Fitting a nanobody to a Luteolibacter nucleotidyltransferase domain

This site poses a problem of mixed chemistry. Nonpolar side chains from strands and helices sit beside a lysine, a glutamate and exposed stretches of backbone. A binder has to cover the greasy parts without leaving the polar groups short of partners.

The target is a nucleotidyltransferase domain-containing protein from Luteolibacter: MNALFSIHADEIARLCEKHGVLKLSAFGSSVREDFDPETSDVDVIAVFNSTREPGYADRYLDLALSLEQLFGRAVDLLTPGSIRNPHFASTLAQEAVSIYESQDHQAA

The starting binder is a nanobody: QVQLQESGGGLVQAGGSLRLSCAASGSLSGFNVWTWYRQAPGKQREWVATMIGEYHTNYASSVEGRFTLSRDNAKNTVYLQMNSLKPEDTAVYYCNLVLSGANYWGQGTQVTVSS

All structures and binding outcomes here are computed predictions, with no assay behind them. Numbering runs sequentially along each chain rather than following an antibody scheme.

In the starting model, the binder's CDR1 sets Phe31 against the target's Ile45, Val47, Leu92 and Ala93. CDR2 covers the target's Pro80 to Pro86 region and reaches its Lys23, while CDR3 follows the target's backbone around Ala93. Every substitution below is in the binder, and each mutant is compared with the incumbent, the best design so far.

Q: Does His56→Leu improve predicted binding over the incumbent?

A: No, it declines sharply. His56, in CDR2, rests against the target's Pro80 and Gly81, but the leucine mutant cannot be placed reliably. A flat, polar ring may suit this backbone-rich spot better than a branched hydrocarbon.

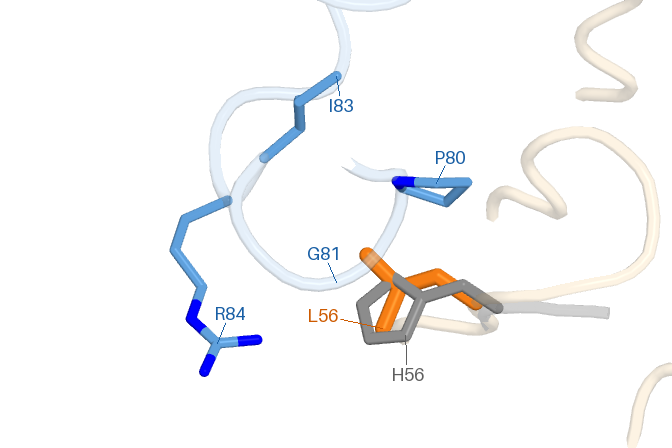
His56→Leu overlaid on the earlier pose near target Pro80, Gly81 and Ile83, with the old side chain gray, the new one orange and target residues blue. Only one of the repeated predictions is pictured each time, with dashes for its possible hydrogen bonds; a bond that most other predictions lack is treated as absent in the text.

Q: If only predicted gains make the cut, does Ser27→Arg/Asn32→Arg/Asn103→Phe qualify?

A: It doesn't; modelled binding drops steeply. Ser27 has no steady contact, while Asn32 and Asn103 only graze the target's Lys23 and Gln94, respectively. The mutant has no dependable pose. Arginine near Lys23 could be repelled, though no single substitution can be blamed.

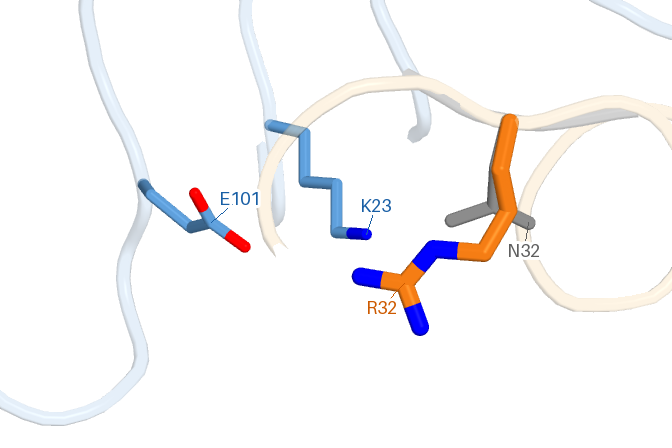
Asn32→Arg beside the target's Lys23 and Glu101.

Q: Is Phe31→Tyr/Ile52→Trp/Leu99→Tyr predicted to be better, worse or a tie?

A: Much worse. Phe31 occupies the nonpolar patch, Ile52 lies against the target's Pro80, Ile83 and Ala89, and Leu99 is peripheral. No convincing complex emerges. Burying a hydroxyl at 31 or forcing in an indole at 52 are both plausible costs.

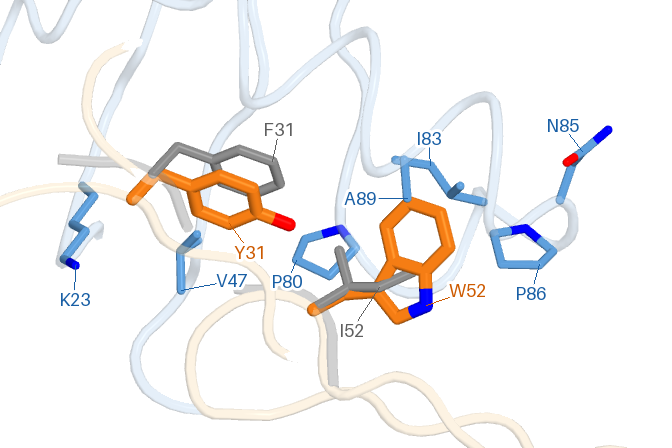
Phe31→Tyr and Ile52→Trp overlaid on the earlier pose, with target Val47, Pro80, Ile83 and Ala89.

Q: How does Gly26→Leu/Asn32→Gly/Ala102→Leu change predicted affinity?

A: It lowers it. The original residues touch the target lightly at most, and none of their replacements makes steady contact. In CDR3, Gly101 gains a backbone hydrogen bond to the target's Ala93, but Val98 leaves the target's Ser90 and Ser100 loses its bond to the target's Ala96. The cost may therefore be indirect, through loop shape.

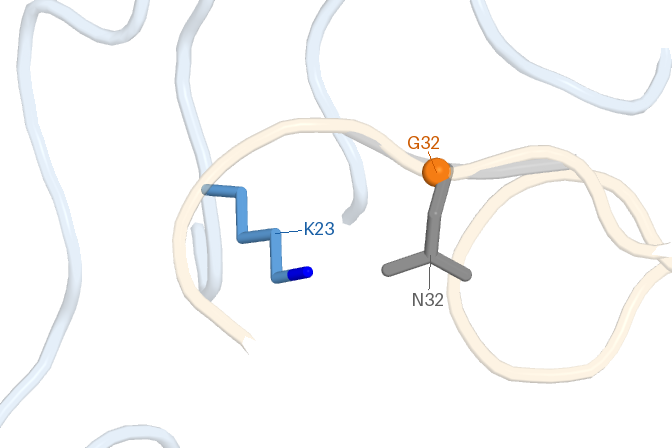
Asn32→Gly next to the target's Lys23.

Q: Does Gly53→Arg improve modelled binding?

A: No, it falls a long way. Gly53, in CDR2, skims the target's Val47 and Pro80, and the arginine mutant finds no settled pose. There is probably little room here for a long, charged side chain.

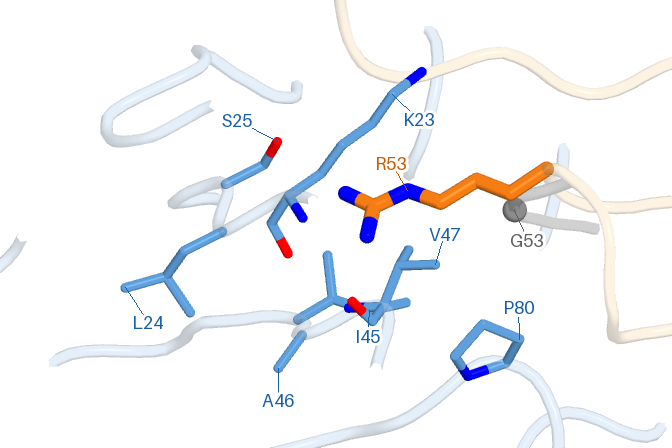
Gly53→Arg overlaid on the earlier pose near target Lys23, Val47 and Pro80.

Q: Does Gly26→Asn/Leu99→Trp/Gly101→Asp qualify as a predicted gain?

A: It doesn't; computed binding is far weaker. Of these positions, only Gly101 is firmly engaged, through a backbone hydrogen bond with the target's Gln94. The mutant's placement is uncertain. Losing glycine's flexibility could upset that pairing, but the other substitutions may contribute.

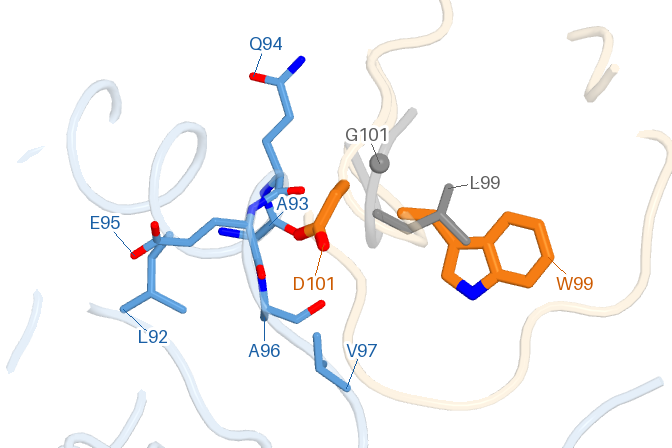
Gly101→Asp and Leu99→Trp overlaid on the earlier pose along target Leu92 to Val97.

Q: Better, worse or tie: what is the prediction for Val98→Ile/Leu99→Met/Gly101→Met?

A: Worse, by a wide margin. Val98 sits against the target's Ser90, Ala93 and Gln94, and this rewritten CDR3 yields no trustworthy pose. Extra bulk at 98 or a side chain at 101 might keep the two backbones apart.

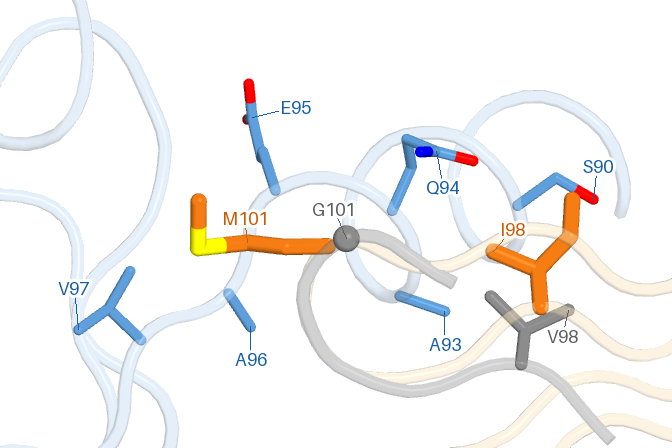
Val98→Ile and Gly101→Met near target Ser90, Ala93 and Gln94.

Q: What does Glu54→Arg do to expected affinity?

A: It probably lowers it greatly. Glu54, in CDR2, forms a salt bridge with the target's Lys23, touches its Val47 and hydrogen-bonds to its His105. With arginine, the model cannot settle on a complex. The likely reason is that charge reversal turns attraction to Lys23 into repulsion.

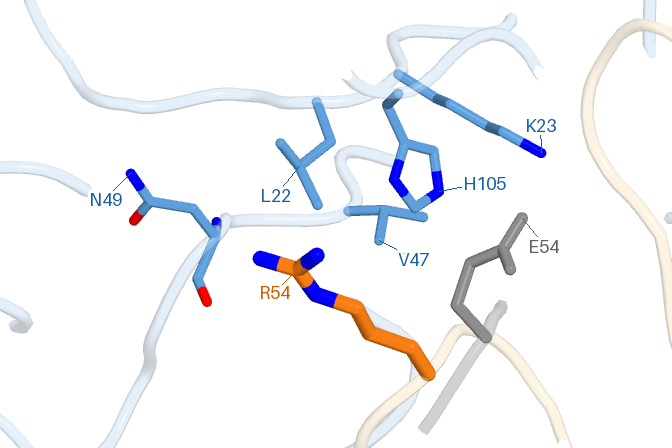
Glu54→Arg overlaid on the earlier pose near target Lys23, Val47 and His105.

Q: Is predicted binding improved by Leu28→Ile/Leu99→Ile/Ala102→Gly?

A: Yes, it improves, and this mutant becomes the incumbent. Position 28 still has no steady contact, 99 still brushes the target's Ala93 and Gln94, and 102 still brushes that Gln94. The contacts don't explain the gain. Loop conformation might, but the credit belongs to the set as a whole.

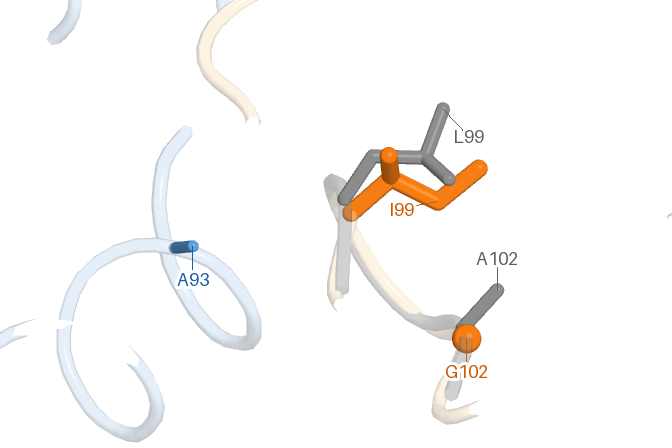
Leu99→Ile and Ala102→Gly beside the target's Ala93.

Q: With room only for predicted improvements, does Gly30→Tyr/Glu54→Gln/Tyr55→Thr get through?

A: It doesn't; modelled binding plunges. Gly30 hydrogen-bonds through its backbone to the target's Lys23 and Glu101, and Glu54 supplies the salt bridge. Tyr55 touches the target's Val47 and bonds to its Phe48 backbone. The mutant has no credible pose, perhaps because several polar anchors are disturbed together.

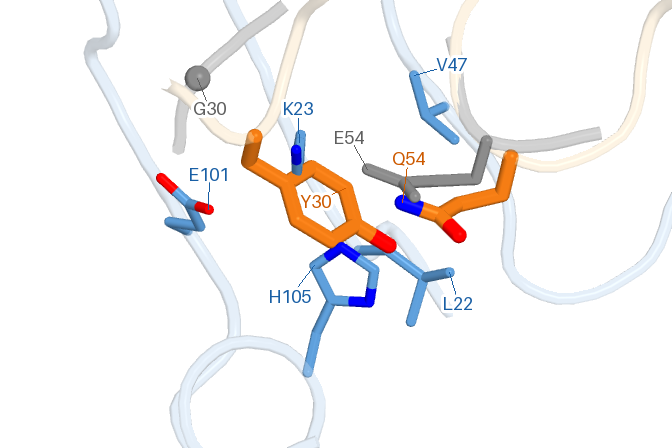
Gly30→Tyr and Glu54→Gln overlaid on the earlier pose near target Lys23, Glu101 and His105.

Q: Should Gly30→Glu be tagged better, worse or tie in predicted binding?

A: Worse. The backbone bonds to the target's Lys23 and Glu101 give way to a hydrogen bond with its His105, and the binder shifts. Phe31 trades the target's Val47 for its Pro80, while Ile52 leaves the target's Pro80 and Ile83 for its Arg84. Glycine seems to permit a close approach that a side chain obstructs.

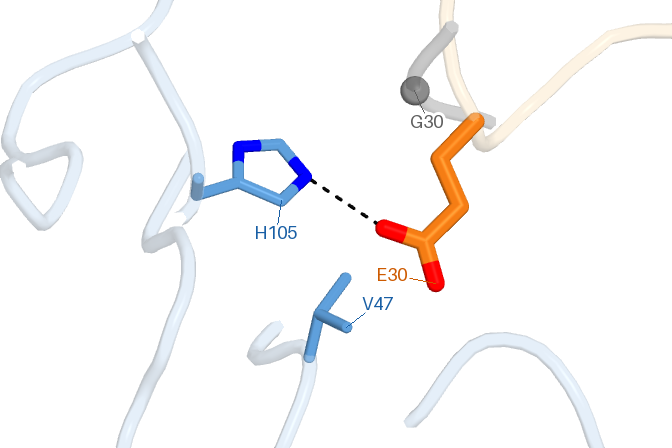
Gly30→Glu near target Val47 and His105, with the old binder overlaid on the new pose.

Q: How does Val98→Gly change computed affinity?

A: It probably leaves it about the same, so the incumbent stays. Glycine keeps only faint contact with the target's Ser90, Ala93 and Gln94. However, the binder's Val33 now reaches that Ser90 and its Asn103 leans on that Gln94, which may compensate.

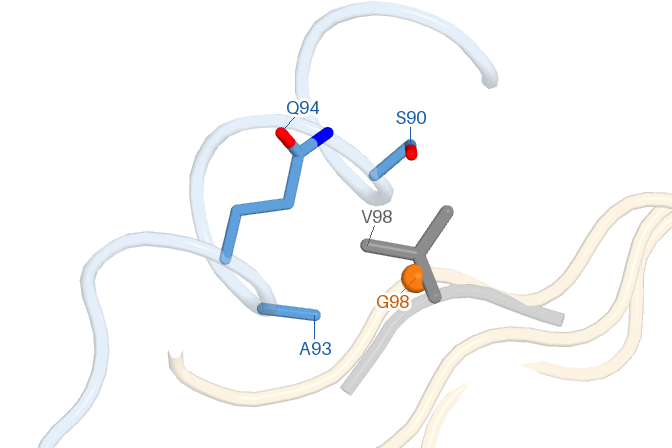
Val98→Gly facing target Ser90, Ala93 and Gln94.

Q: Does Val33→Ile improve on the incumbent's predicted binding?

A: No, it declines severely. Val33, in CDR1, nestles against the target's Ala89 and Ala93, and the isoleucine mutant cannot be positioned with confidence. One added carbon may be too much for such a close fit against a helix.

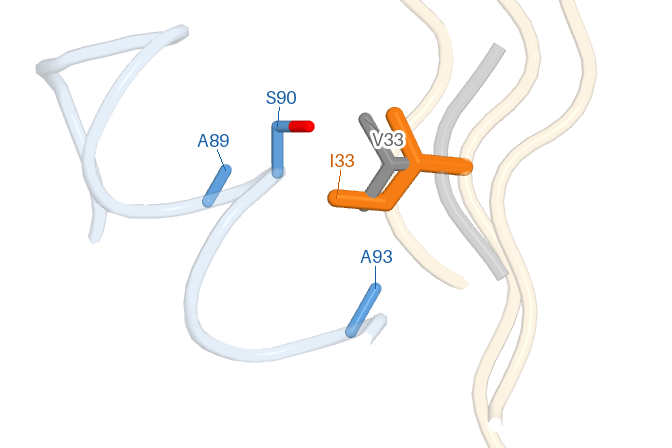
Val33→Ile beside target Ala89, Ser90 and Ala93.

Q: Does Thr50→Ile earn a place as a predicted gain?

A: It doesn't; expected binding goes down. In the incumbent, Thr50 of CDR2 lightly touches the target's Pro86. Ile50 instead meets the target's Ala57 and Tyr60 in a different pose. The larger, greasier side chain may fit the original arrangement poorly.

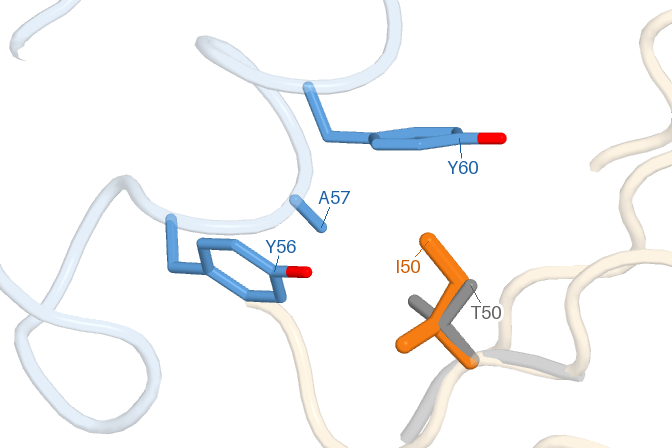
Thr50→Ile near target Tyr56, Ala57 and Tyr60, with the old binder overlaid on the new pose.

Q: Is Val98→Tyr computed to be better, worse or level?

A: Far worse. Valine fits against the target's Ser90, Ala93 and Gln94, whereas tyrosine leaves no reliable pose. Since glycine is tolerated here, the position apparently has a size limit more than a need for valine.

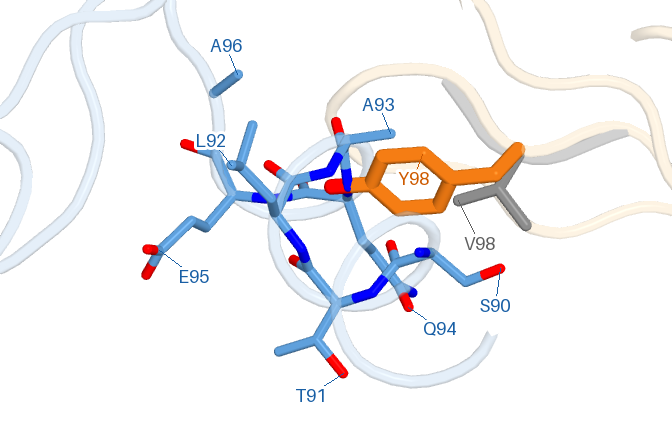
Val98→Tyr overlaid on the earlier pose along target Ser90 to Ala96.

Q: How does Asn58→Leu affect predicted affinity?

A: It raises it, and this mutant takes over as incumbent. Asn58, in CDR2, hydrogen-bonds to the backbone of the target's Ile83. Leucine instead lies against the target's Arg84 and Pro86, while the binder's His56 picks up the bond to Ile83. The gain plausibly comes from adding nonpolar contact while that backbone keeps a partner.

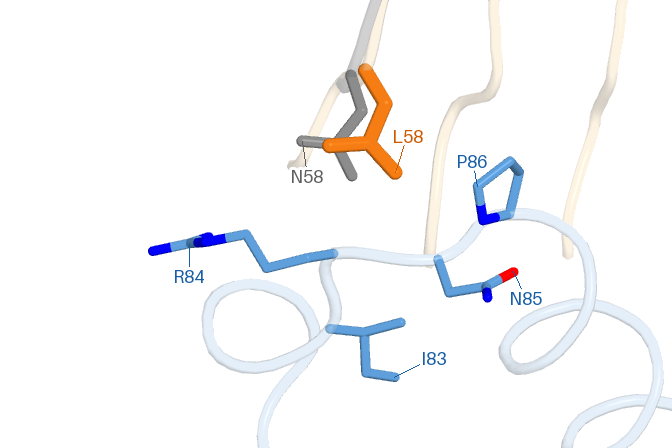
Asn58→Leu beside target Ile83, Arg84 and Pro86.

Q: Does Gly30→His/Asn32→Gly/Ser100→Arg improve modelled binding?

A: No, it declines heavily. His30 only grazes the target's Lys23, though the binder's Ser29 backbone now bonds to it, and Gly32 makes no steady contact. Arg100 keeps the backbone pairing with the target's Ala93, swaps a bond to its Ala96 for one to its Glu95 backbone, and lies along its Ala96 and Val97. Meanwhile, the binder loses the Glu54 salt bridge and Gly101's bond to target Gln94. The new contacts seem a poor trade for those anchors.

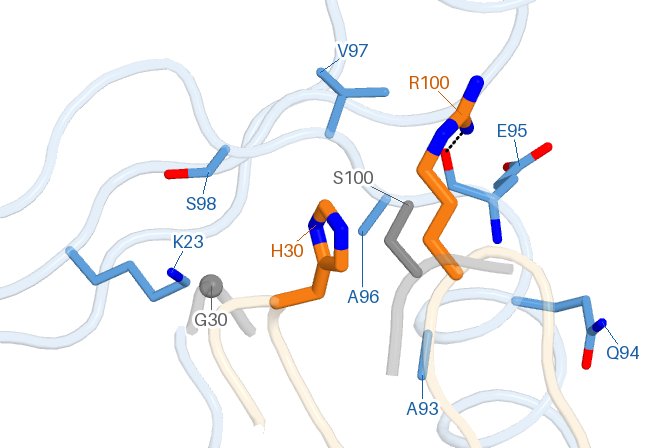
Ser100→Arg and Gly30→His with target Lys23 and Ala93 to Ser98.

Q: If a predicted gain is the bar, does Gly30→Arg/Tyr55→Asp/Val98→Leu clear it?

A: It doesn't; computed binding is much weaker, and no stable pose appears. Gly30 is the backbone anchor beside the target's Lys23, Tyr55 bonds to the target's Phe48 backbone and touches its Thr51, and Val98 faces the target's helix. Crowding at 30 or 98 would fit earlier results, and losing the tyrosine could also matter.

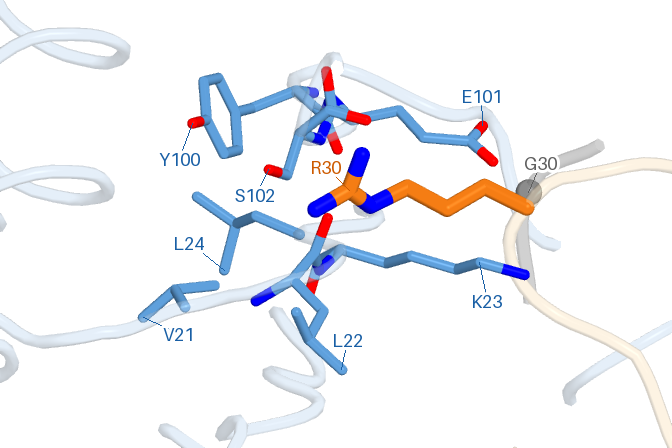
Gly30→Arg overlaid on the earlier pose near target Lys23 and Glu101.

The best design overall carries Leu28→Ile/Asn58→Leu/Leu99→Ile/Ala102→Gly. Its modelled interface is confident, and it is predicted to bind far better than the start.

Its sequence is: QVQLQESGGGLVQAGGSLRLSCAASGSISGFNVWTWYRQAPGKQREWVATMIGEYHTLYASSVEGRFTLSRDNAKNTVYLQMNSLKPEDTAVYYCNLVISGGNYWGQGTQVTVSS

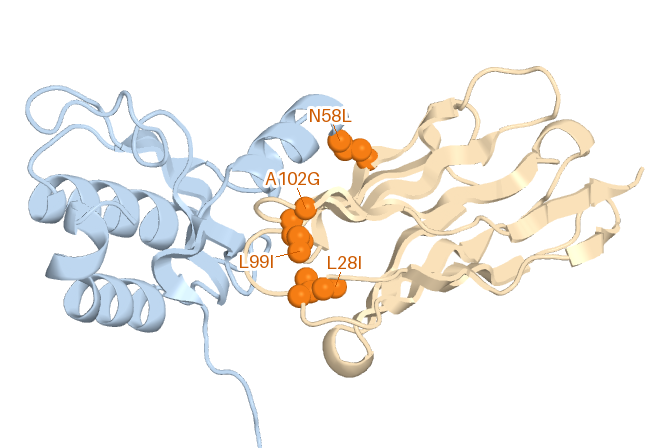
The whole final complex, with the target pale blue, the binder pale orange and side chains that differ from the start as orange spheres.

For this target, the predictions favor a close nonpolar fit. The binder's Phe31 covers the patch around target Ile45 and Leu92, Val33 meets the helix alanines, and Ile52 meets target Pro80 and Ile83. Leu58 joins framework Trp47 and Thr50 around target Pro86. Binder position 98 does best with a small side chain or none.

They also favor keeping the binder's polar anchors: glycine at 30 and an acid at 54 for the target's Lys23, Tyr55 and His56 for exposed target backbone, and Ser100 and Gly101 for backbone pairing with target Ala93 and Gln94. Support for Phe31, Ile52, Tyr55, Ser100 and Gly101 rests on contacts and combined substitutions, so it is less direct. The changes to avoid are added bulk at binder positions 30, 33, 50, 53 and 98, leucine at 56, and positive charge facing the target's Lys23.